A tyrosine sits on a helix of the target, a bacterial polymerase nucleotidyl transferase domain-containing protein, and offers a binder both an aromatic ring and a hydroxyl group. The site runs along that helix, through the loop at its end and onto neighbouring strands. The starting design is a helical minibinder of 89 residues.

Target sequence: MKDEPPEKLYPSILIQNLLCGAGFSDNVNLTEIGMAINETINKCRMSLGNHYGDLFGGLILYGSAARNQADMTSDIDFLVLLNKPFDYFHELYRIIDVLYPIQLESDRLISAKPALKDEFGQGKIQLYRNAKKEGISL

Starting binder sequence: MKELRKSLVKLARFFKPIIRENEGGPNAEKYKEVLKLLLRMINQLEAIDEEFEDEVEEELERNVQRIKDLLEEIGNDSALKFFLKQIGQ

Predicted starting complex, target first:
Amino acid sequence: MKDEPPEKLYPSILIQNLLCGAGFSDNVNLTEIGMAINETINKCRMSLGNHYGDLFGGLILYGSAARNQADMTSDIDFLVLLNKPFDYFHELYRIIDVLYPIQLESDRLISAKPALKDEFGQGKIQLYRNAKKEGISL
Amino acid sequence: MKELRKSLVKLARFFKPIIRENEGGPNAEKYKEVLKLLLRMINQLEAIDEEFEDEVEEELERNVQRIKDLLEEIGNDSALKFFLKQIGQ
């Protein structure tokens, strides 16, 4: 057995899941941490999609969770892509309100801010360029 | 920016259990506002463009003062002291 302590590893799971080449992608991460993060992510995506409707241009996960470096205390970091211009502070406050119930129930801190979809695509600031490189489009 | 943001994250984590314990109490809405203000500041610090740094700094100063006022109104002296220590006041 080439695998170590069970609490941190997926020794045998590799066998069946590689099978999919993407067996250890964030979405198929079978750790308890990955499953809890995915549940929270899905709640946030649904709530934001419901709130914004056609204005919703997508949700980008970035930071440690996107880099597969998350632990039990890692934050969940989002860019909320919007299809049309907005007032940054007003929209930030709105997003915080929309996500607040999920924020309070979650053990993790959720950090979410708006980004204009076109400016994200252009990589207008360093944050967007980093998120394009390492982030996950949800 | 990086040290302040880390301190604000610590504060947000500190306040979440307090808010849960005080749901339905007389200070519930004030504690909720404290956490929302912290979340605003955390996000503002990450996305600063040099051209808008002054606007962000002014908003941060207003949010810090509002949190101080809320904690004073609540009367939670230990939380107020912790908050001031974390932000270097």

The binder's first helix lies against the target's loop around L109, while its second passes the tyrosine, Y100, and reaches the target's K113. All structures and binding effects described here are computed, not measured. Each round makes one edit to the template, the best design so far, and only a predicted improvement is carried forward.

## Round 1: K32E

K32E, in the binder's second helix, is predicted to leave binding essentially unchanged. Glutamate rests against the target's Y100 just as lysine does, which suggests that charge alone matters little to this contact. The template keeps K32.

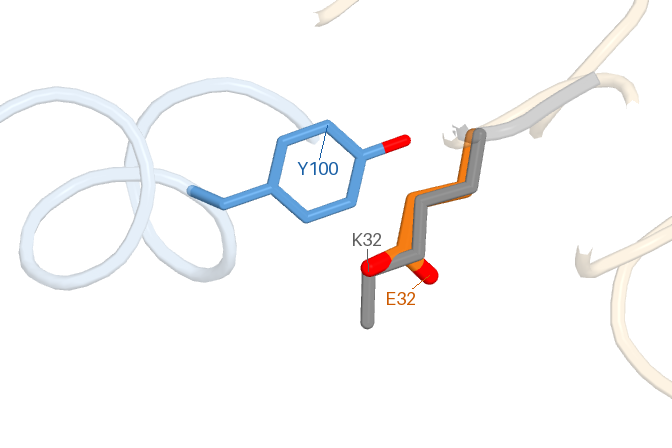
K32E beside the target's Y100, with the old side chain in gray, the new one in orange and the target in blue. The close-ups each come from a single predicted structure, whose polar contacts are dashed; the discussion ignores those that don't recur across predictions.

## Round 2: R40E

Further along the same helix, R40E is predicted to be harmless but brings no gain. Arginine lies against the target's Y93 and I96, whereas glutamate only grazes them and L92. Close packing from this position seems dispensable.

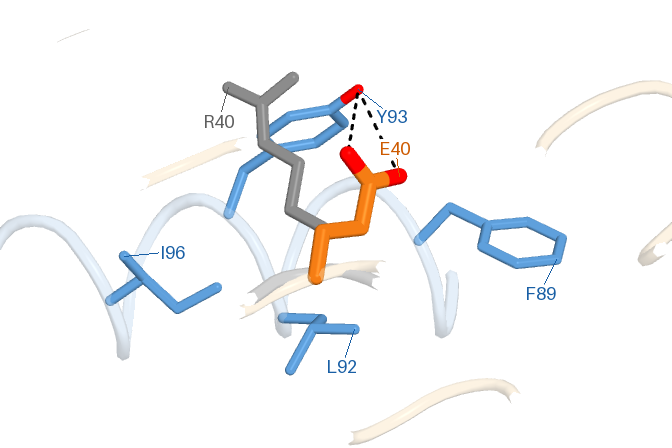
R40E with the target's F89, L92, Y93 and I96.

## Round 3: R13E

R13E, in the first helix, is predicted to impair binding. Arginine forms a salt bridge with the target's D75 and a hydrogen bond to the backbone of T73. Glutamate makes neither, and the binder's nearby K16 loses part of its hydrogen bonding too. An acid is probably a poor match for a surface that already carries D75 and D107.

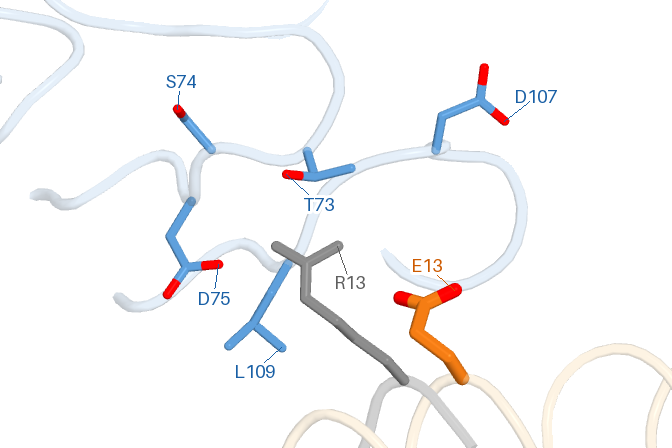
R13E with the target's T73, D75 and D107.

## Round 4: R13M

R13M is also predicted to be harmful. Methionine gives up the bonds to the target's T73 and D75 and merely brushes Q103 and the loop from D107 to L109. The binder's R5 picks up a salt bridge to D75, apparently without making up the loss. Since a neutral replacement also costs something, the likely problem is the loss of arginine's interactions, beyond any repulsion. R13 stays.

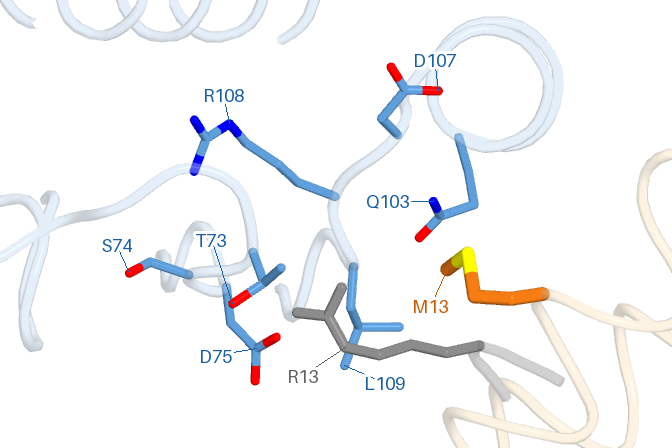
R13M with the target's T73, D75, Q103 and D107 to L109.

## Round 5: K16S

One turn along the first helix, K16S is predicted to impair binding severely. Lysine donates hydrogen bonds to the target's backbone at Q103, S106 and R108, and to the Q103 side chain. Serine makes no lasting contact. The end of a helix exposes backbone carbonyls that suit a positive amino group, and serine presumably lacks both the reach and the charge to cap them.

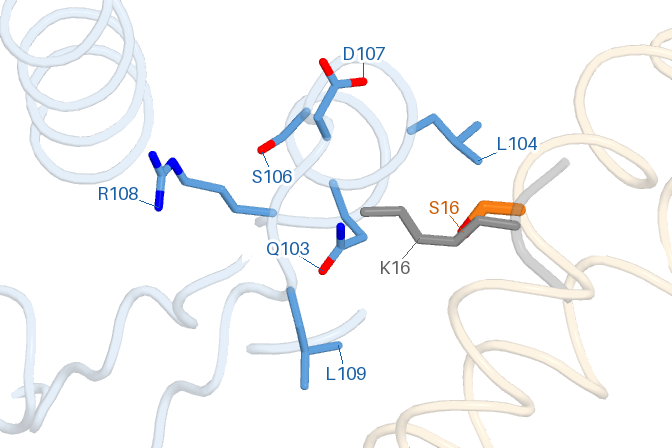
K16S with the target's Q103, S106 and R108.

## Round 6: E59D

Shortening an acid in the third helix, E59D, is predicted to be neutral. Glutamate hydrogen-bonds to the target's Y93, while aspartate has no stable partner on the target. That bond appears to add little, perhaps because water can satisfy both groups.

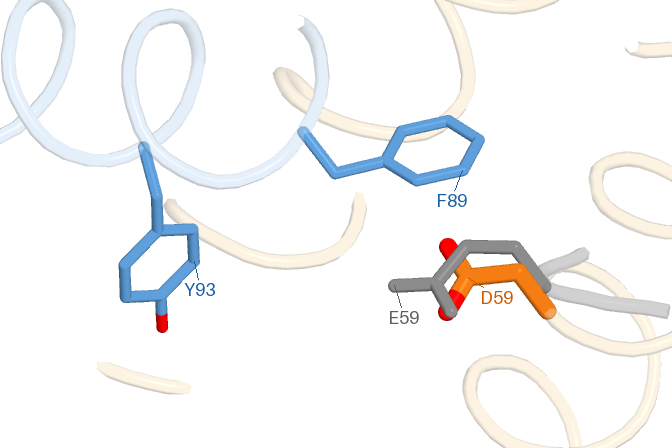
E59D with the target's F89 and Y93.

## Round 7: K32Q

K32Q is predicted to make no real difference. Glutamine leans on the target's Y100, as lysine and glutamate do. Positive, negative and neutral flexible side chains thus fare alike here, and the starting design remains the template.

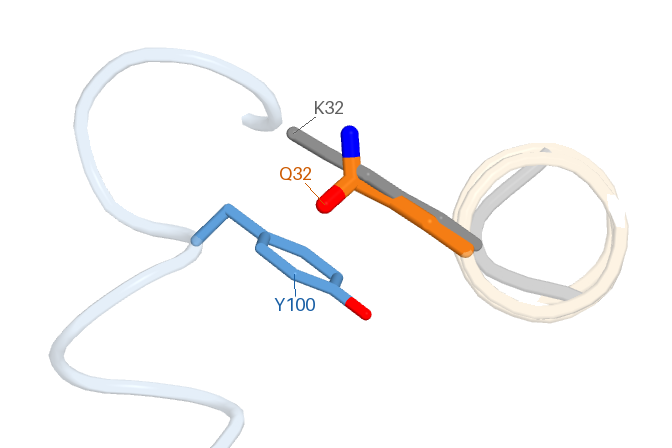
K32Q beside the target's Y100.

## Round 8: K32D

K32D is predicted to improve binding. Aspartate keeps the packing against the target's Y100 and adds a hydrogen bond to it. Glutamate has the same charge but yields neither the bond nor the gain, so the benefit probably comes from geometry: the shorter side chain places its carboxylate where the tyrosine hydroxyl can reach it. D32 enters the template.

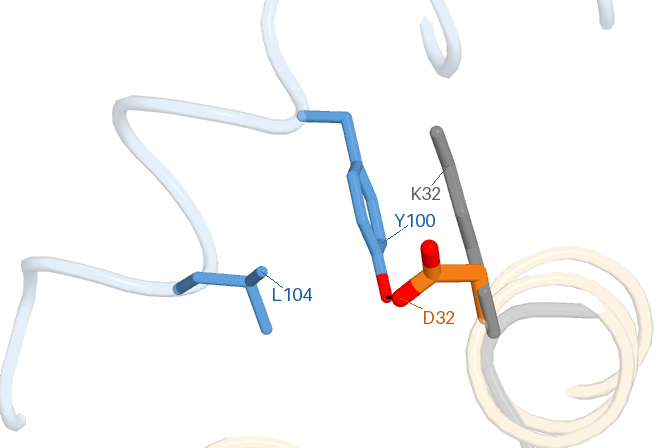
K32D with the target's Y100 and L104.

## Round 9: K36I

In the second helix, K36I is predicted to be harmless, with no gain to carry forward. Lysine lies across the target's I96 and Y100 and forms a salt bridge with D97. Isoleucine retains only the Y100 contact, so the salt bridge does not look essential.

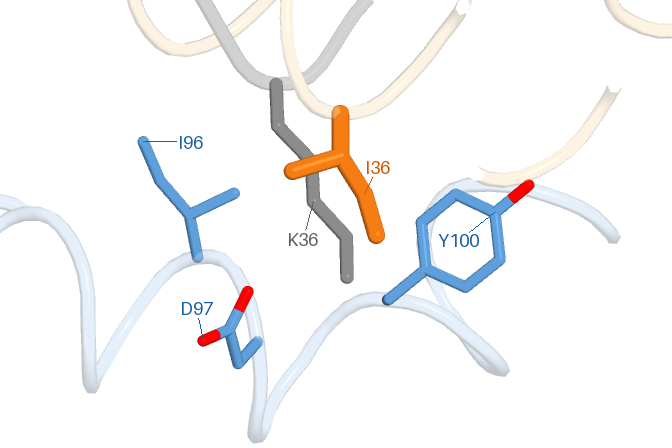
K36I with the target's I96, D97 and Y100.

## Round 10: E46Q

E46Q, near the end of the second helix, is predicted to impair binding. Glutamate fits against the target's Y62 and K113, with a hydrogen bond to the tyrosine and a salt bridge to the lysine. Glutamine manages only a hydrogen bond to K113. The two side chains are nearly the same size, which points to the negative charge as useful, even with the target's acidic D77 close by.

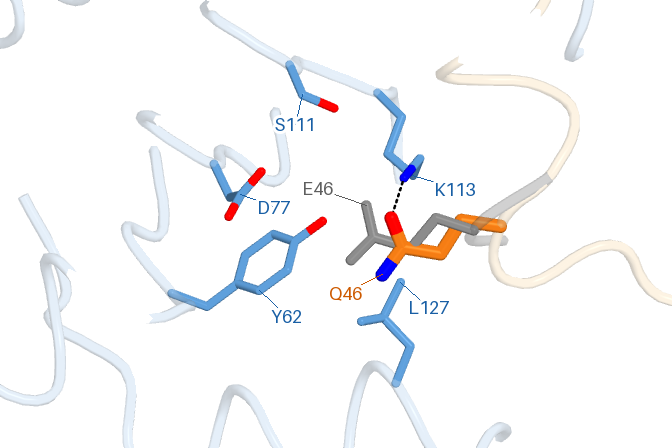
E46Q with the target's Y62, D77 and K113.

## Round 11: K36L

K36L is predicted to be harmful. Like isoleucine, leucine touches the target's Y100 and lets go of I96 and D97, so its own contacts do not explain the different outcome. The cause may be indirect: the binder's R13 loses its salt bridge to the target's D75, and the binder's K16 loses some of its hydrogen bonds. The template keeps K36.

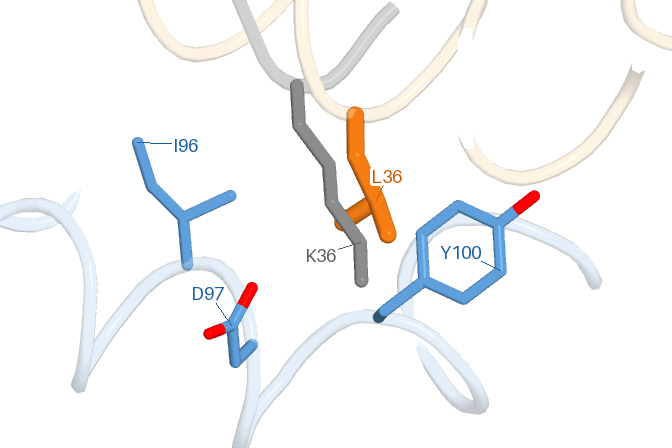
K36L with the target's I96, D97 and Y100.

## Round 12: K16T

The edit K16T is predicted to be very harmful. Threonine just skims the target's L104, and lysine's bonds to Q103, S106 and R108 all disappear. Together with serine, it suggests that a short side chain bearing a hydroxyl cannot stand in for a long, charged donor at this helix end.

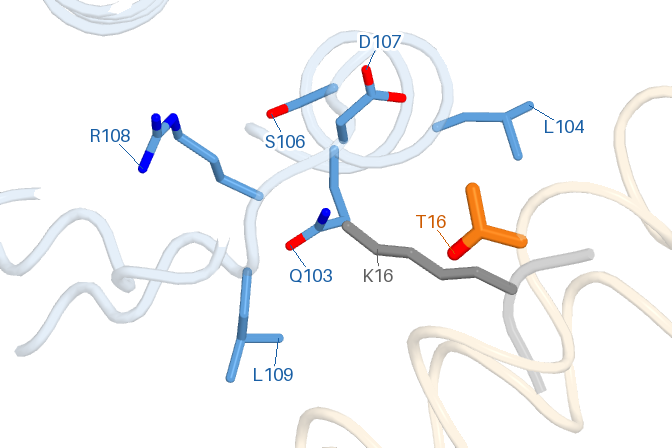
K16T with the target's Q103, L104, S106 and R108.

## Round 13: D49P

In the loop after the second helix, D49P is predicted to leave binding about where it is. Aspartate hardly reaches the target's I125, while proline settles against Y88, and the binder's F52 comes into contact with the target's Y88 and F89. Extra packing in a model need not mean a better design, and the edit is not kept.

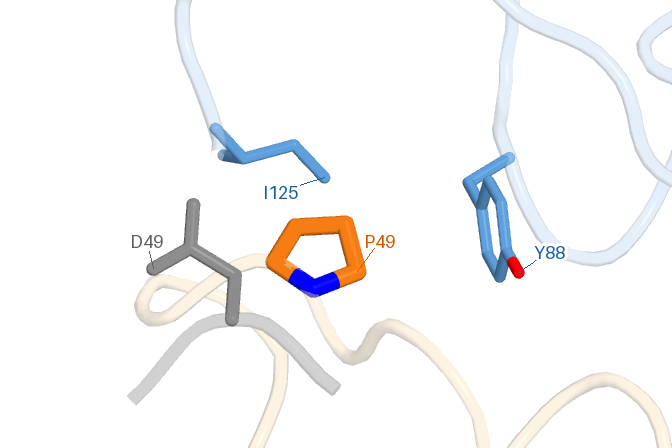
D49P with the target's Y88 and I125.

## Round 14: D32W

D32W is predicted to impair binding sharply. Tryptophan contacts the target's I96 and Y100 but lacks aspartate's hydrogen bond, and the binder's L35 and K36 both come away from Y100. Lysine, glutamate and glutamine lack that bond too, so the size of the loss plausibly reflects the bulky ring disturbing its neighbours. D32 stays.

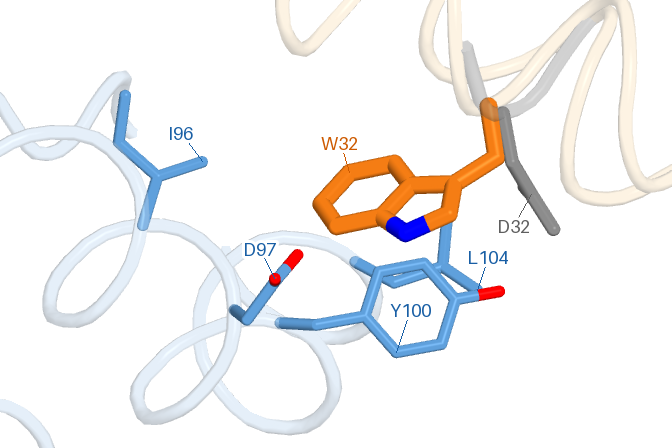
D32W with the target's I96, D97, Y100 and L104.

## Round 15: E23G

E23G, in the loop between the first two helices, is predicted to be neutral. In the template, glutamate has only a glancing contact with the target's L104, and glycine has none that persists. There seems to be little to lose here, and the template is unchanged.

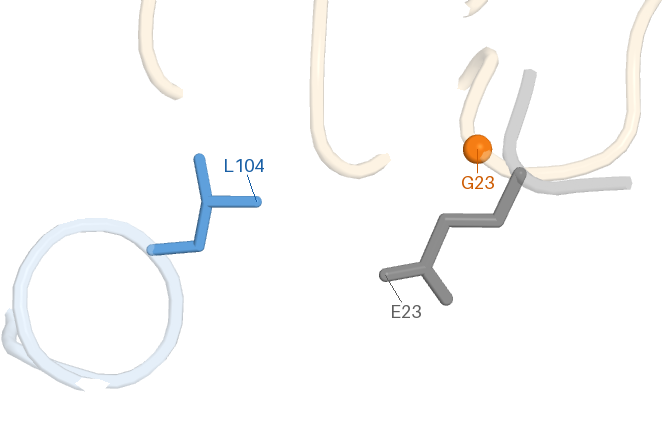
E23G beside the target's L104.

## Round 16: I19R

In the first helix, I19R is predicted to be helpful. Arginine rests on the target's L104, as isoleucine does. Elsewhere, the binder's E46 gains contact with the target's L127, while the binder's R5 comes near the like-charged K113 of the target. These changes do not clearly explain the gain, though arginine may suit the edge of an interface by packing with its stem while its tip stays in water. R19 joins D32 in the template.

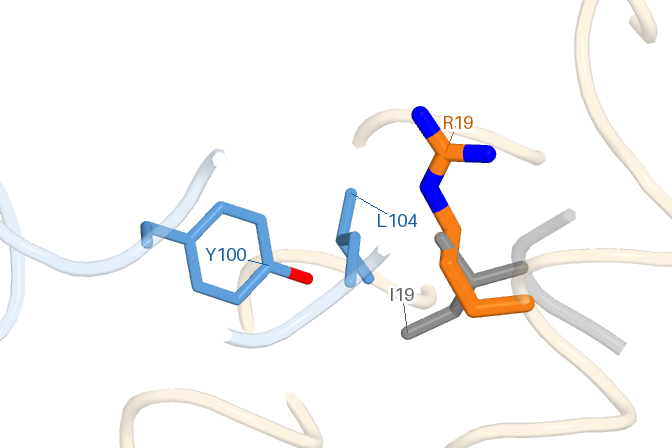
I19R with the target's Y100 and L104.

## Round 17: E46N

E46N is predicted to be harmful. Asparagine finds a hydrogen bond to the target's S111 but gives up the salt bridge to K113, the bond to Y62 and the packing against both of them and L127. Being shorter and uncharged, it seems unable to do glutamate's job.

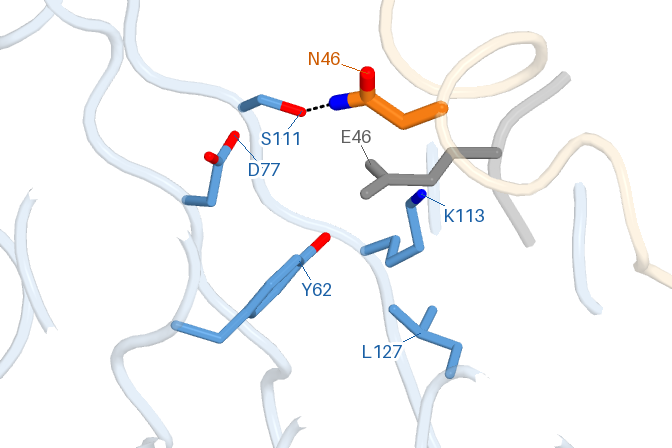
E46N with the target's Y62, S111, K113 and L127.

## Round 18: Q44N

Q44N, in the second helix, is predicted to have little effect. The template's glutamine touches the target's F89 and L92 and hydrogen-bonds to Y93, whereas asparagine keeps only F89. As with E59D, a bond to Y93 appears expendable. With nothing gained, Q44 remains.

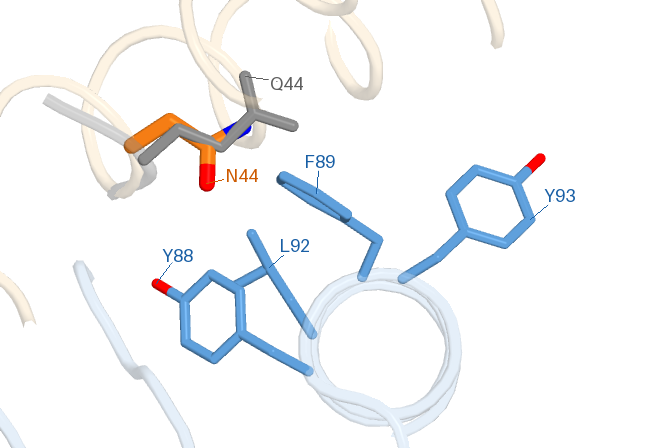
Q44N with the target's F89, L92 and Y93.

## Round 19: E46D

E46D is predicted to impair binding. Aspartate preserves the salt bridge and packing with the target's K113 but no longer engages Y62 or L127. Glutamine offers the length without the charge, aspartate the charge without the length, and asparagine neither. All of them lose Y62, which suggests that this position needs both properties.

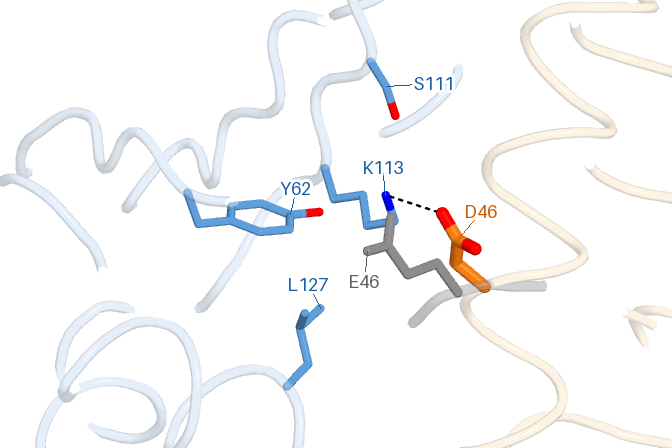
E46D with the target's Y62, S111, K113 and L127.

## The resulting design

The best design overall carries K32D and I19R. It is predicted to bind better than the starting design, and its interface is modelled with confidence.

Final binder sequence: MKELRKSLVKLARFFKPIRRENEGGPNAEKYDEVLKLLLRMINQLEAIDEEFEDEVEEELERNVQRIKDLLEEIGNDSALKFFLKQIGQ

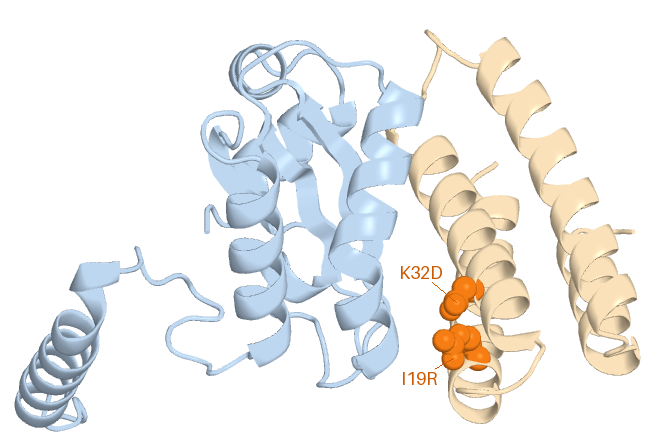
The whole final complex, with the target in pale blue, the binder in pale orange and the side chains changed by I19R and K32D as orange spheres.

## What this target wants

The predictions favor polar side chains with the right reach, set around a nonpolar centre. On the binder's first helix, they call for lysine at 16 to bond with the target's backbone at Q103, S106 and R108, and for arginine at 13 to pair with its D75. Arginine is preferred to isoleucine at 19, for reasons that remain uncertain. On the second helix, they favor aspartate at 32 for the target's Y100, and glutamate at 46 to span its Y62 and K113.

Between these positions, the binder's V9, A12, L35 and L39 cover the target's I96, Y100 and L109, and the binder's N43 bonds to the target's S111 and K113, though no round tests these residues. Binder positions 23, 40, 44, 49 and 59 each tolerate the one replacement tried, while position 36 accepts isoleucine but not leucine.

Above all, the predictions argue against short side chains at binder position 16 and a bulky ring at 32. They also discourage removing the positive charge at 13, and shortening or neutralizing the acid at 46.